# Case Study: A Minibinder Against a CheW-like Domain-Containing Protein from Deinococcus

Target, CheW-like domain-containing protein (the sequence may be one domain of it): MTRLERRAARLAAPLDAQRPPVNALLLRVAGEEYAAPLAQLLEILPANLTALPRTAPHVAGLQVVRGELLGVLRADVLLTGRAHPPPRPGRVLVTAAGAGTCGLLVDDATDLVWVDDQLQPAPFHSPGVSGLTAAGLAVLDLHRLLHALPAPWRPAP

Starting binder, 63 residues: MEISKEIFSKFFGKNKDGDEIYEQIQEYKNMYAEGEITEEELEKLLKQLAKEFEEYYKKKKNQ

Modelled complex:
Amino acid sequence: MTRLERRAARLAAPLDAQRPPVNALLLRVAGEEYAAPLAQLLEILPANLTALPRTAPHVAGLQVVRGELLGVLRADVLLTGRAHPPPRPGRVLVTAAGAGTCGLLVDDATDLVWVDDQLQPAPFHSPGVSGLTAAGLAVLDLHRLLHALPAPWRPAP
Amino acid sequence: MEISKEIFSKFFGKNKDGDEIYEQIQEYKNMYAEGEITEEELEKLLKQLAKEFEEYYKKKKNQ
């Protein structure tokens, strides 16, 4: 079943308590799967970026959204420390960033899932990873990920 | 949902060229808000700005 068909089926389901709950987005970055809490997501967009020269390595570019400009960062750089070949098409996750918003470029957004609140410590250190599920799925904290940038790139206190 | 100057500085670090790009981008946004251009024209202007800035940097590097 395609992602759209799964989403459509959930939206068409009767209003009863028997639907499985979901609280996270299943996504891919640099060939790895992650979950991002839905509570941290404002919007998910197809990527349509304008890259700017001489930006920091973690910057993907700008995207026009309903007449506003969204700054978009590379999740692959933030999570792994290095750039990977960009996906086509990618997805942009929109989240709150200080007083405004920021986008995160990911390879794909594939499904809605439920993630238990009891997470295991990750065997690797990544500032944007809250922990692992019992199945080994890394769960992101997008706000911590944004604050993990080097000092000149962090939001001002 | 707009880019604040504070967030925009994260793209270029602290330098004069980032400030100039920010100001030009604000002018394009104002033209859109006043109905002078469409969203597609805004996107096109942004892409043209990026190209012109890339050419500017290539010329500056060769000097």

The poses, contacts and binding outcomes described here were all computed by structure prediction; none was measured in a laboratory.

## 1. p.Ile3Leu and p.Leu46Glu

The first step changed Ile3, in the loop before the first helix, to leucine, and Leu46, in the third helix, to glutamate. The pair came out behind the starting design in the prediction, so the starting design remained the working design. Neither version was placed on the target with enough certainty to read contacts. Ile3Leu kept a greasy side chain of equal size, whereas Leu46Glu put a negative charge where there had been a hydrophobic one. That second swap is the more drastic, and perhaps the more costly, but the pair was not separated.

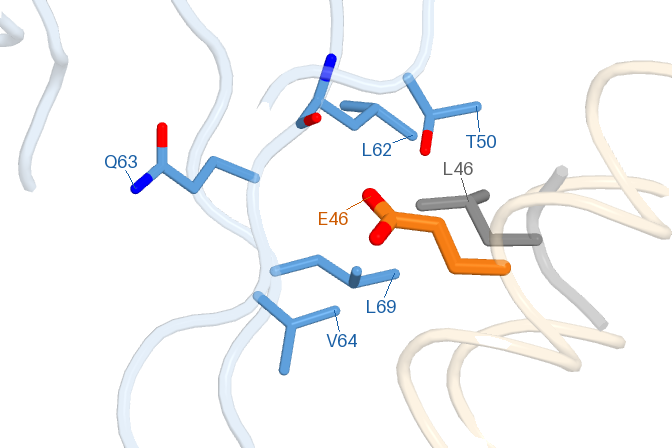
Close-up of p.Leu46Glu, old side chain gray and new one orange, with the target's Thr50, Leu62, Gln63, Val64 and Leu69 in blue. In every panel, a dashed line is a polar contact in that particular model; the text goes by what most predictions agree on, which may be fewer bonds.

## 2. p.Lys47Glu and p.Phe53Ile

Both changes lay in the third helix: Lys47 became glutamate, reversing its charge, and Phe53 became isoleucine, losing its aromatic ring. By the score the result was level with the working design, which was kept. The binder's position was still too uncertain to assign contacts to either residue, before or after. The tie could mean that both changes were harmless, or that one offset the other.

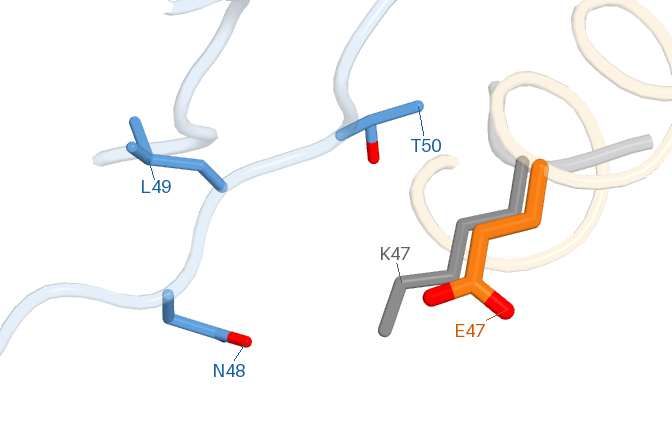
Close-up of p.Lys47Glu beside the target's Asn48, Leu49 and Thr50.

## 3. p.Lys29Ser and p.Glu39Pro

Here Lys29, in the second helix, became serine, and Glu39, near the start of the third, became proline. The variant was predicted to bind more weakly, and neither change was carried forward. With no dependable pose on either side, the contacts cannot say why. The pair removed one positive and one negative charge, and proline is also poorly suited to most helix positions, which may have contributed.

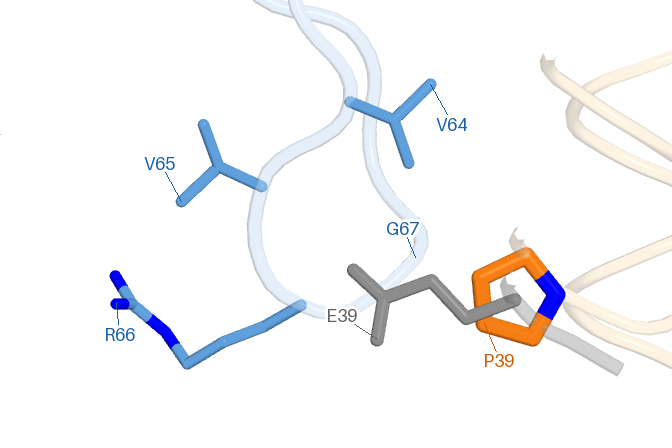
Close-up of p.Glu39Pro with the target's Val64, Val65, Arg66 and Gly67.

## 4. p.Asp17Gln and p.Ala50Val

Asp17, at the start of the second helix, became glutamine, and Ala50, in the third helix, became valine. This version was inferior by the score, and the working design stood. The first change removed a negative charge; the second added bulk to a small side chain. Either could have hurt, but without a reliable pose the loss cannot be traced to a contact.

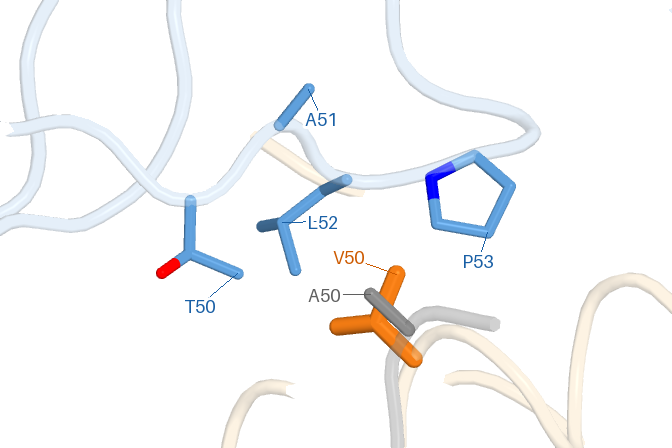
Close-up of p.Ala50Val with the target's Thr50, Ala51, Leu52 and Pro53.

## 5. p.Glu2Ala and p.Lys47Glu

Glu2, in the opening loop, was cut back to alanine, and Lys47 again became glutamate. The prediction showed no real difference, and the working design was retained. Lys47Glu had also been part of a tie in step 2, with a different partner. Contacts were still unreadable, so all that can be said is that losing the charge at position 2 brought no visible gain or penalty in this pairing.

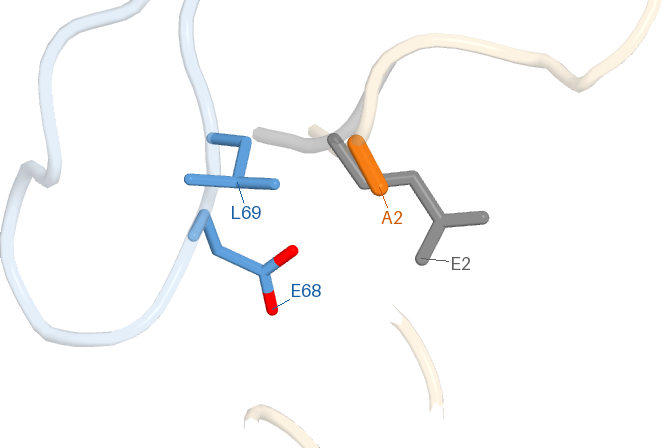
Close-up of p.Glu2Ala with the target's Glu68 and Leu69.

## 6. p.Glu6Arg and p.Phe11Val

Two first-helix residues changed: Glu6 became arginine, swapping a negative charge for a positive one, and Phe11 became valine, a much smaller side chain. The variant came out behind in the prediction and was set aside. No trustworthy contacts existed for either residue in either version. Loss of the large aromatic group is one possible reason, though the charge reversal is another.

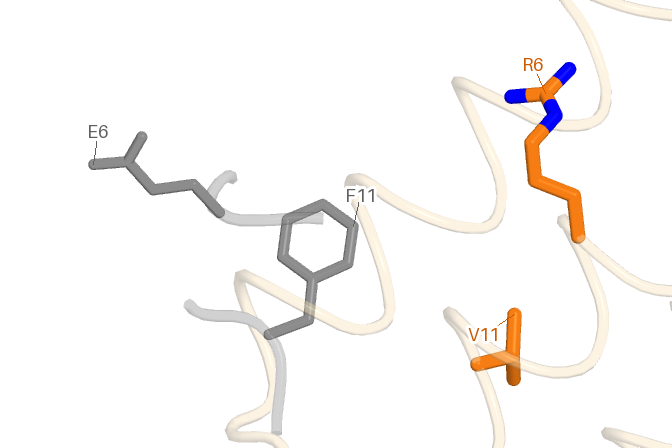
Close-up of p.Phe11Val and p.Glu6Arg, with the old binder laid onto the new pose and no target residue near enough to be drawn.

## 7. p.Phe11Tyr and p.Ile25Val

Phe11 was changed again, this time to tyrosine, and Ile25, in the second helix, became valine. Weaker binding was predicted, and the working design did not change. Tyrosine keeps the ring but adds a polar hydroxyl; valine is slightly smaller than isoleucine. Both are modest changes, and the uncertain pose gave no way to tell which mattered.

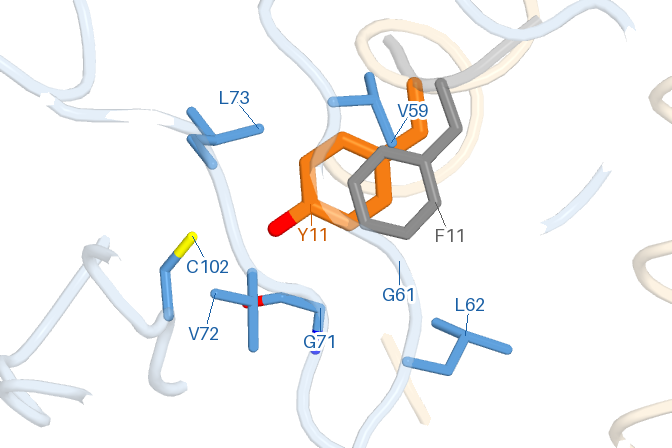
Close-up of p.Phe11Tyr with the target's Val59, Gly61, Leu62, Gly71, Val72, Leu73 and Cys102.

## 8. p.Glu43Asp and p.Lys47Asn

In the third helix, Glu43 was shortened to aspartate with its charge intact, and Lys47 became asparagine, polar but uncharged. The two versions were indistinguishable by the score, so the working design was kept. Neither residue had a dependable contact before or after. Lys47 had now been replaced three times, always in a pair and always without a clear effect.

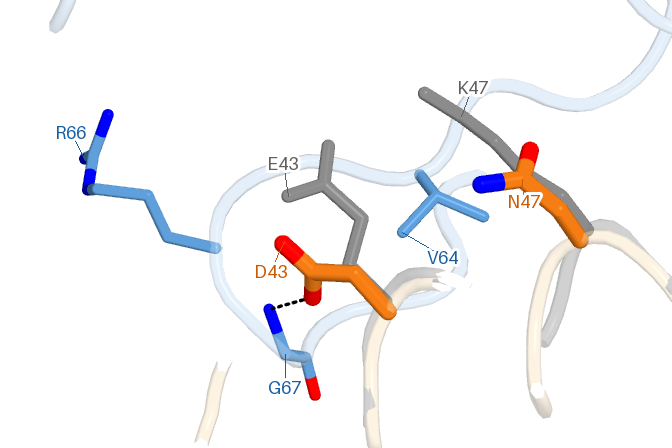
Close-up of p.Glu43Asp and p.Lys47Asn, with the old binder laid onto the new pose, near the target's Val64, Arg66 and Gly67.

## 9. p.Glu2Thr and p.Ile25Leu

Glu2 became threonine and Ile25 became leucine. The variant was superior by the score, and both changes entered the working design. Contacts could now be read: the side chain of Thr2 formed a hydrogen bond with the target's Glu68, and Leu25 lay against the target's Leu69. Replacing Glu2 probably helped by removing a negative charge that would have faced another one, although Leu25 may deserve part of the credit.

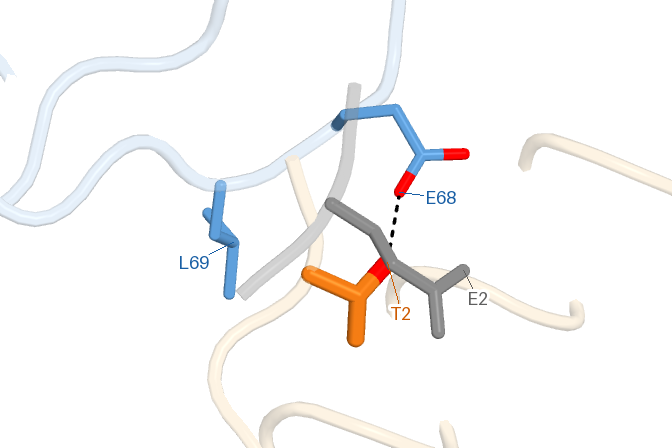
Close-up of p.Glu2Thr with the target's Glu68 and Leu69.

## 10. p.Phe12Lys and p.Leu46Glu

Phe12, in the first helix, became lysine, and Leu46 became glutamate, as in step 1. Predicted binding was far weaker, and the working design was left as it was. Phe12 had rested on the target's Leu52, and Leu46 on its Thr50 and Leu62; afterward no reliable placement remained. The likely reason is that charged side chains replaced hydrophobic ones at greasy contacts, though the two losses cannot be weighed separately.

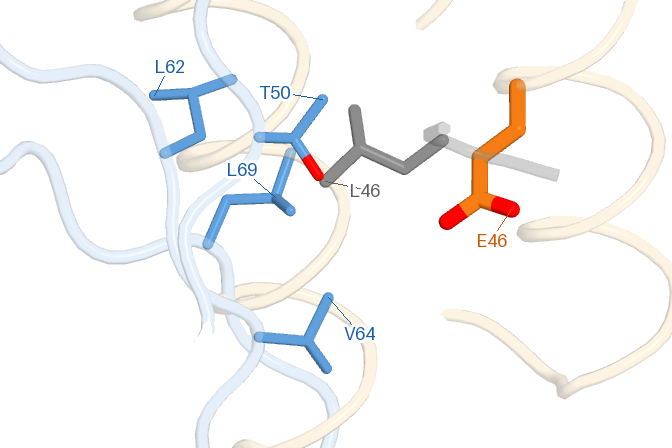
Close-up of p.Leu46Glu, with the variant laid onto the earlier design's pose, near the target's Thr50, Leu62, Val64 and Leu69.

## 11. p.Gln26Ile and p.Tyr32Phe

Both changes fell in the second helix: Gln26 to isoleucine and Tyr32 to phenylalanine. This version came out far ahead in the prediction and became the working design. Position 26 had no steady contact with the target before or after. Tyr32 had touched Arg66 and Gly67; Phe32 kept only Gly67. Elsewhere, Thr2 gained a backbone hydrogen bond to Glu68, a side-chain bond to the backbone of Leu69 and packing on Leu69, while Phe11 lost Leu62 and Phe12 lost Leu52. These mixed contacts do not fully account for so large a gain.

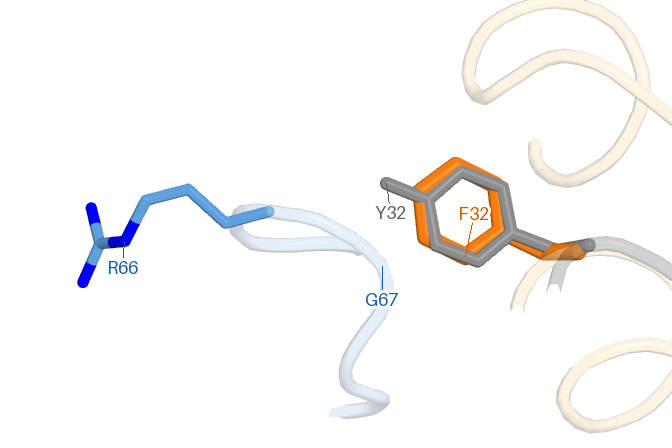
Close-up of p.Tyr32Phe with the target's Arg66 and Gly67.

## 12. p.Phe11Met and p.Glu54Ala

Phe11 became methionine, and Glu54, in the third helix, became alanine. The result was far inferior by the score, and neither change was kept. Met11 still packed on the target's Val59, Gly71 and Leu73, as Phe11 had, but the backbone hydrogen bond between position 11 and Ala56 was gone. Position 54 made only light contact in both versions. Ile3 also lost Leu62 and Lys47 lost Thr50, while Phe12 regained Leu52. Methionine is greasy but not aromatic, which may be why it was a poor substitute.

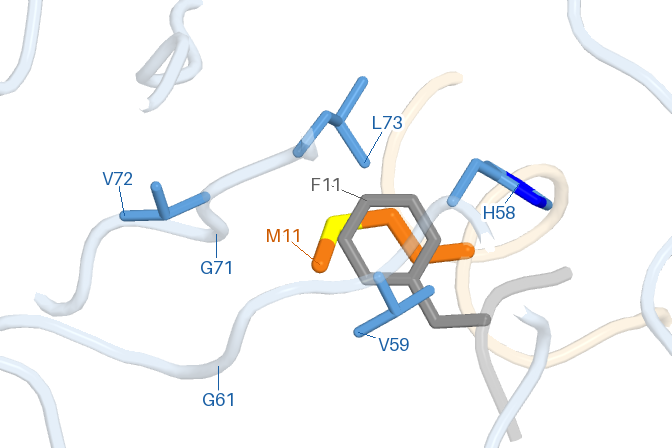
Close-up of p.Phe11Met with the target's His58, Val59, Gly61, Gly71, Val72 and Leu73.

## 13. p.Phe11Val and p.Phe53Trp

Phe11 became valine, as in step 6, and Phe53 became tryptophan. The variant was predicted to bind much more weakly, and the working design held. Val11 lost the backbone bond to Ala56 and its packing on Gly71 and Leu73, touching Thr55, Val59 and Trp153 instead. Trp53 stayed on Pro53, where Tyr57 joined it, but Thr2 lost its contacts with Glu68 and Leu69. Valine was probably too small to fill the space of phenylalanine.

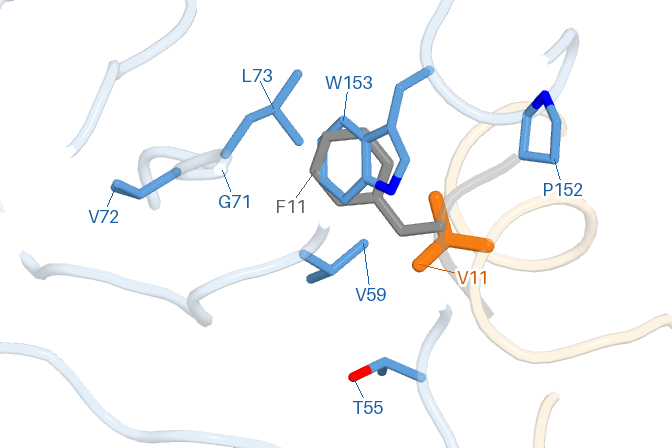
Close-up of p.Phe11Val with the target's Thr55, Val59, Gly71, Val72, Leu73, Pro152 and Trp153.

## 14. p.Lys10Leu and p.Ala50Asp

Lys10, in the first helix, became leucine, and Ala50 became aspartate. The pair fell far behind in the prediction and was dropped. Lys10 had only brushed the target's Trp153, and Ala50 had sat lightly against Thr50, Ala51, Leu52 and Pro53; the variant had no dependable pose. A charge placed among these mostly nonpolar neighbors is a plausible cause, but Lys10Leu was not tested alone.

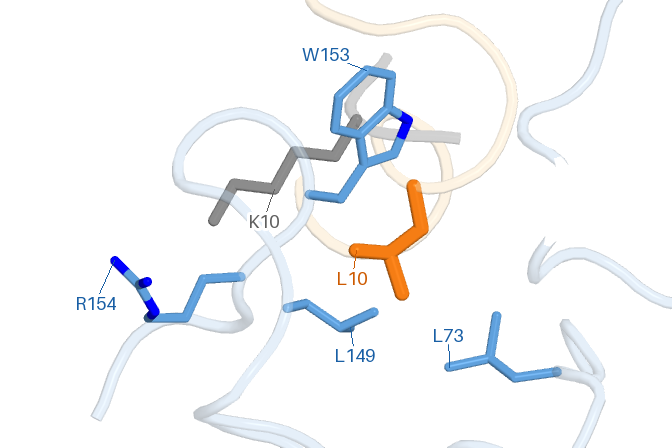
Close-up of p.Lys10Leu with the target's Leu73, Leu149, Trp153 and Arg154.

## 15. p.Asn15Asp and p.Tyr57Phe

Asn15, in the loop between the first two helices, became aspartate, and Tyr57, in the third helix, became phenylalanine. Tighter binding was predicted, and both changes joined the working design. Asn15 had made slight contact with the target's Pro155; Asp15 formed a salt bridge with Arg54, and so did the binder's Asp17. Phe57 packed on Pro53 as well as Arg54, and Phe12 gained a backbone hydrogen bond to Arg54 and packing on it. Ile3 lost Leu62. The added negative charge near Arg54 offers a simple reason, though Phe57 may also have contributed.

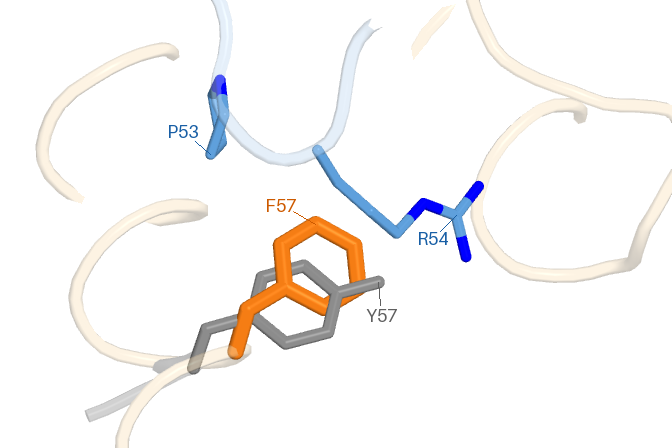
Close-up of p.Tyr57Phe with the target's Pro53 and Arg54.

## 16. p.Glu39Ser and p.Phe57Pro

Glu39 became serine, and the newly introduced Phe57 became proline. Binding was predicted to be far weaker, and the working design was unchanged. Glu39 had packed on the target's Val64 and Arg66 and hydrogen-bonded through its side chain to the backbone of Arg66 and Gly67; Ser39 scarcely reached Val64. Pro57 kept Arg54 but lost Pro53. Thr2 and Ile3 also lost bonds at Leu69, outweighing new packing by Phe12, Lys29 and Phe53. Serine was probably too short to replace glutamate.

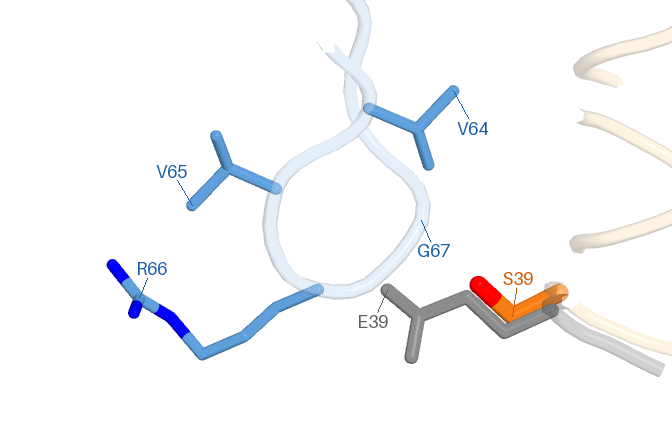
Close-up of p.Glu39Ser with the target's Val64, Val65, Arg66 and Gly67.

## 17. p.Phe11Ser and p.Gly13Ile

Phe11 became serine, and Gly13, in the loop after the first helix, became isoleucine. The variant was far inferior by the score and was not adopted. Ser11 kept the backbone bond to Ala56 but packed only on Val59, losing Gly71 and Leu73. Ile13 gained a backbone bond to Arg54 and packing on Arg54 and Thr55. Thr2 exchanged its contacts with Glu68 and Leu69 for a backbone bond to Thr101, while Ile3 and Ile7 gained packing. The new contacts did not compensate, perhaps because small, polar serine left a greasy site poorly filled.

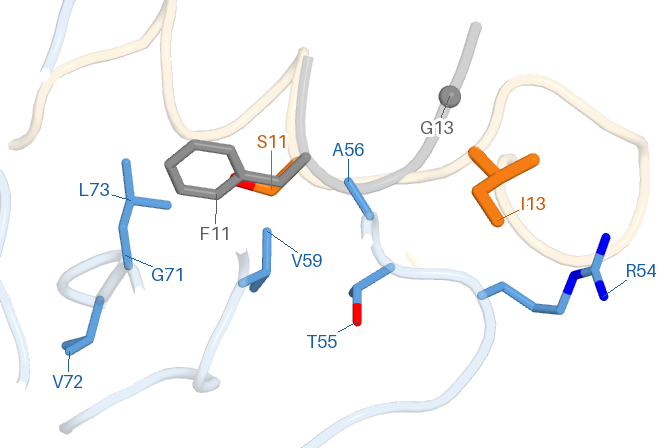
Close-up of p.Phe11Ser and p.Gly13Ile with the target's Arg54, Thr55, Ala56, Val59, Gly71, Val72 and Leu73.

## 18. p.Glu39Pro and p.Asn62Lys

Glu39 became proline, as in step 3, and Asn62, near the end of the third helix, became lysine. The pair came out far behind in the prediction, so the working design stayed in place. Glu39's packing on Val64 and Arg66 and its bonds to the backbone of Arg66 and Gly67 could no longer be relied on, as the variant had no secure pose. Asn62 had made no steady contact. Proline cannot supply glutamate's charged, hydrogen-bonding side chain, a likely part of the loss.

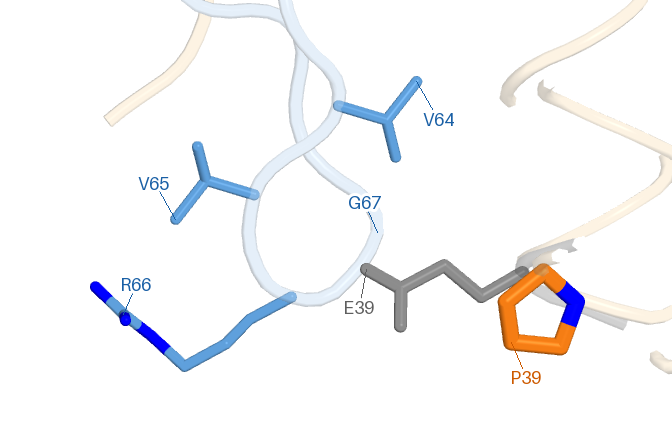
Close-up of p.Glu39Pro with the target's Val64, Val65, Arg66 and Gly67.

## The final design

The best design overall was the one from step 15, carrying p.Glu2Thr, p.Asn15Asp, p.Ile25Leu, p.Gln26Ile, p.Tyr32Phe and p.Tyr57Phe. It was predicted to bind far more tightly than the starting design, with a confidently modelled interface.

Final binder: MTISKEIFSKFFGKDKDGDEIYEQLIEYKNMFAEGEITEEELEKLLKQLAKEFEEYFKKKKNQ

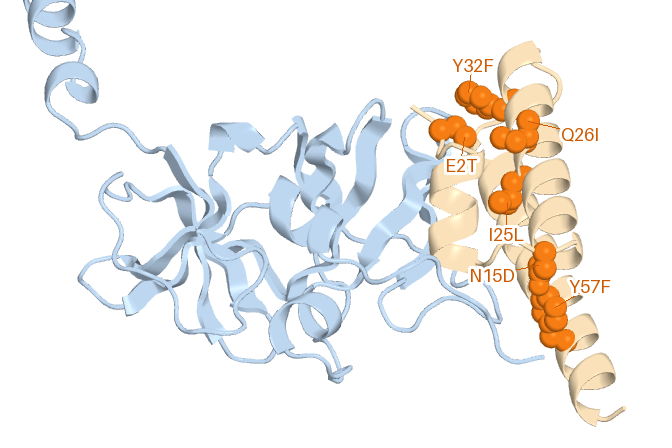
The whole final complex, target pale blue and binder pale orange, with the side chains that differ from the start shown as orange spheres.

## What this target wants from a binder

The predictions favor a greasy, largely aromatic surface framed by a few well-placed polar groups. Position 11 is the most thoroughly tested: valine, tyrosine, methionine and serine all appeared in losing pairs, so phenylalanine, set against Val59, Gly71 and Leu73, looks the safest choice. Phenylalanine at 12, 32 and 57 and leucine at 25 and 46 also suit the modelled site; glutamate at 46 lost twice.

Around Arg54, the predictions favor acids at positions 15 and 17. At position 39 they favor glutamate, which reaches the backbone of Arg66 and Gly67; serine and proline there both belonged to losing pairs. Threonine at position 2 suits the edge formed by Glu68 and Leu69. Alanine at 50 seems best left small and uncharged, since valine and aspartate both accompanied losses.

Lys47 bonds with Leu49 and Thr50 in the final model, yet its replacements made no clear difference in early steps, when no pose was reliable, so its importance remains open. Since every step changed two residues, these lessons are patterns rather than isolated effects. What to avoid is clearer: charges in the greasy contacts, small or polar stand-ins for Phe11, and proline at position 39.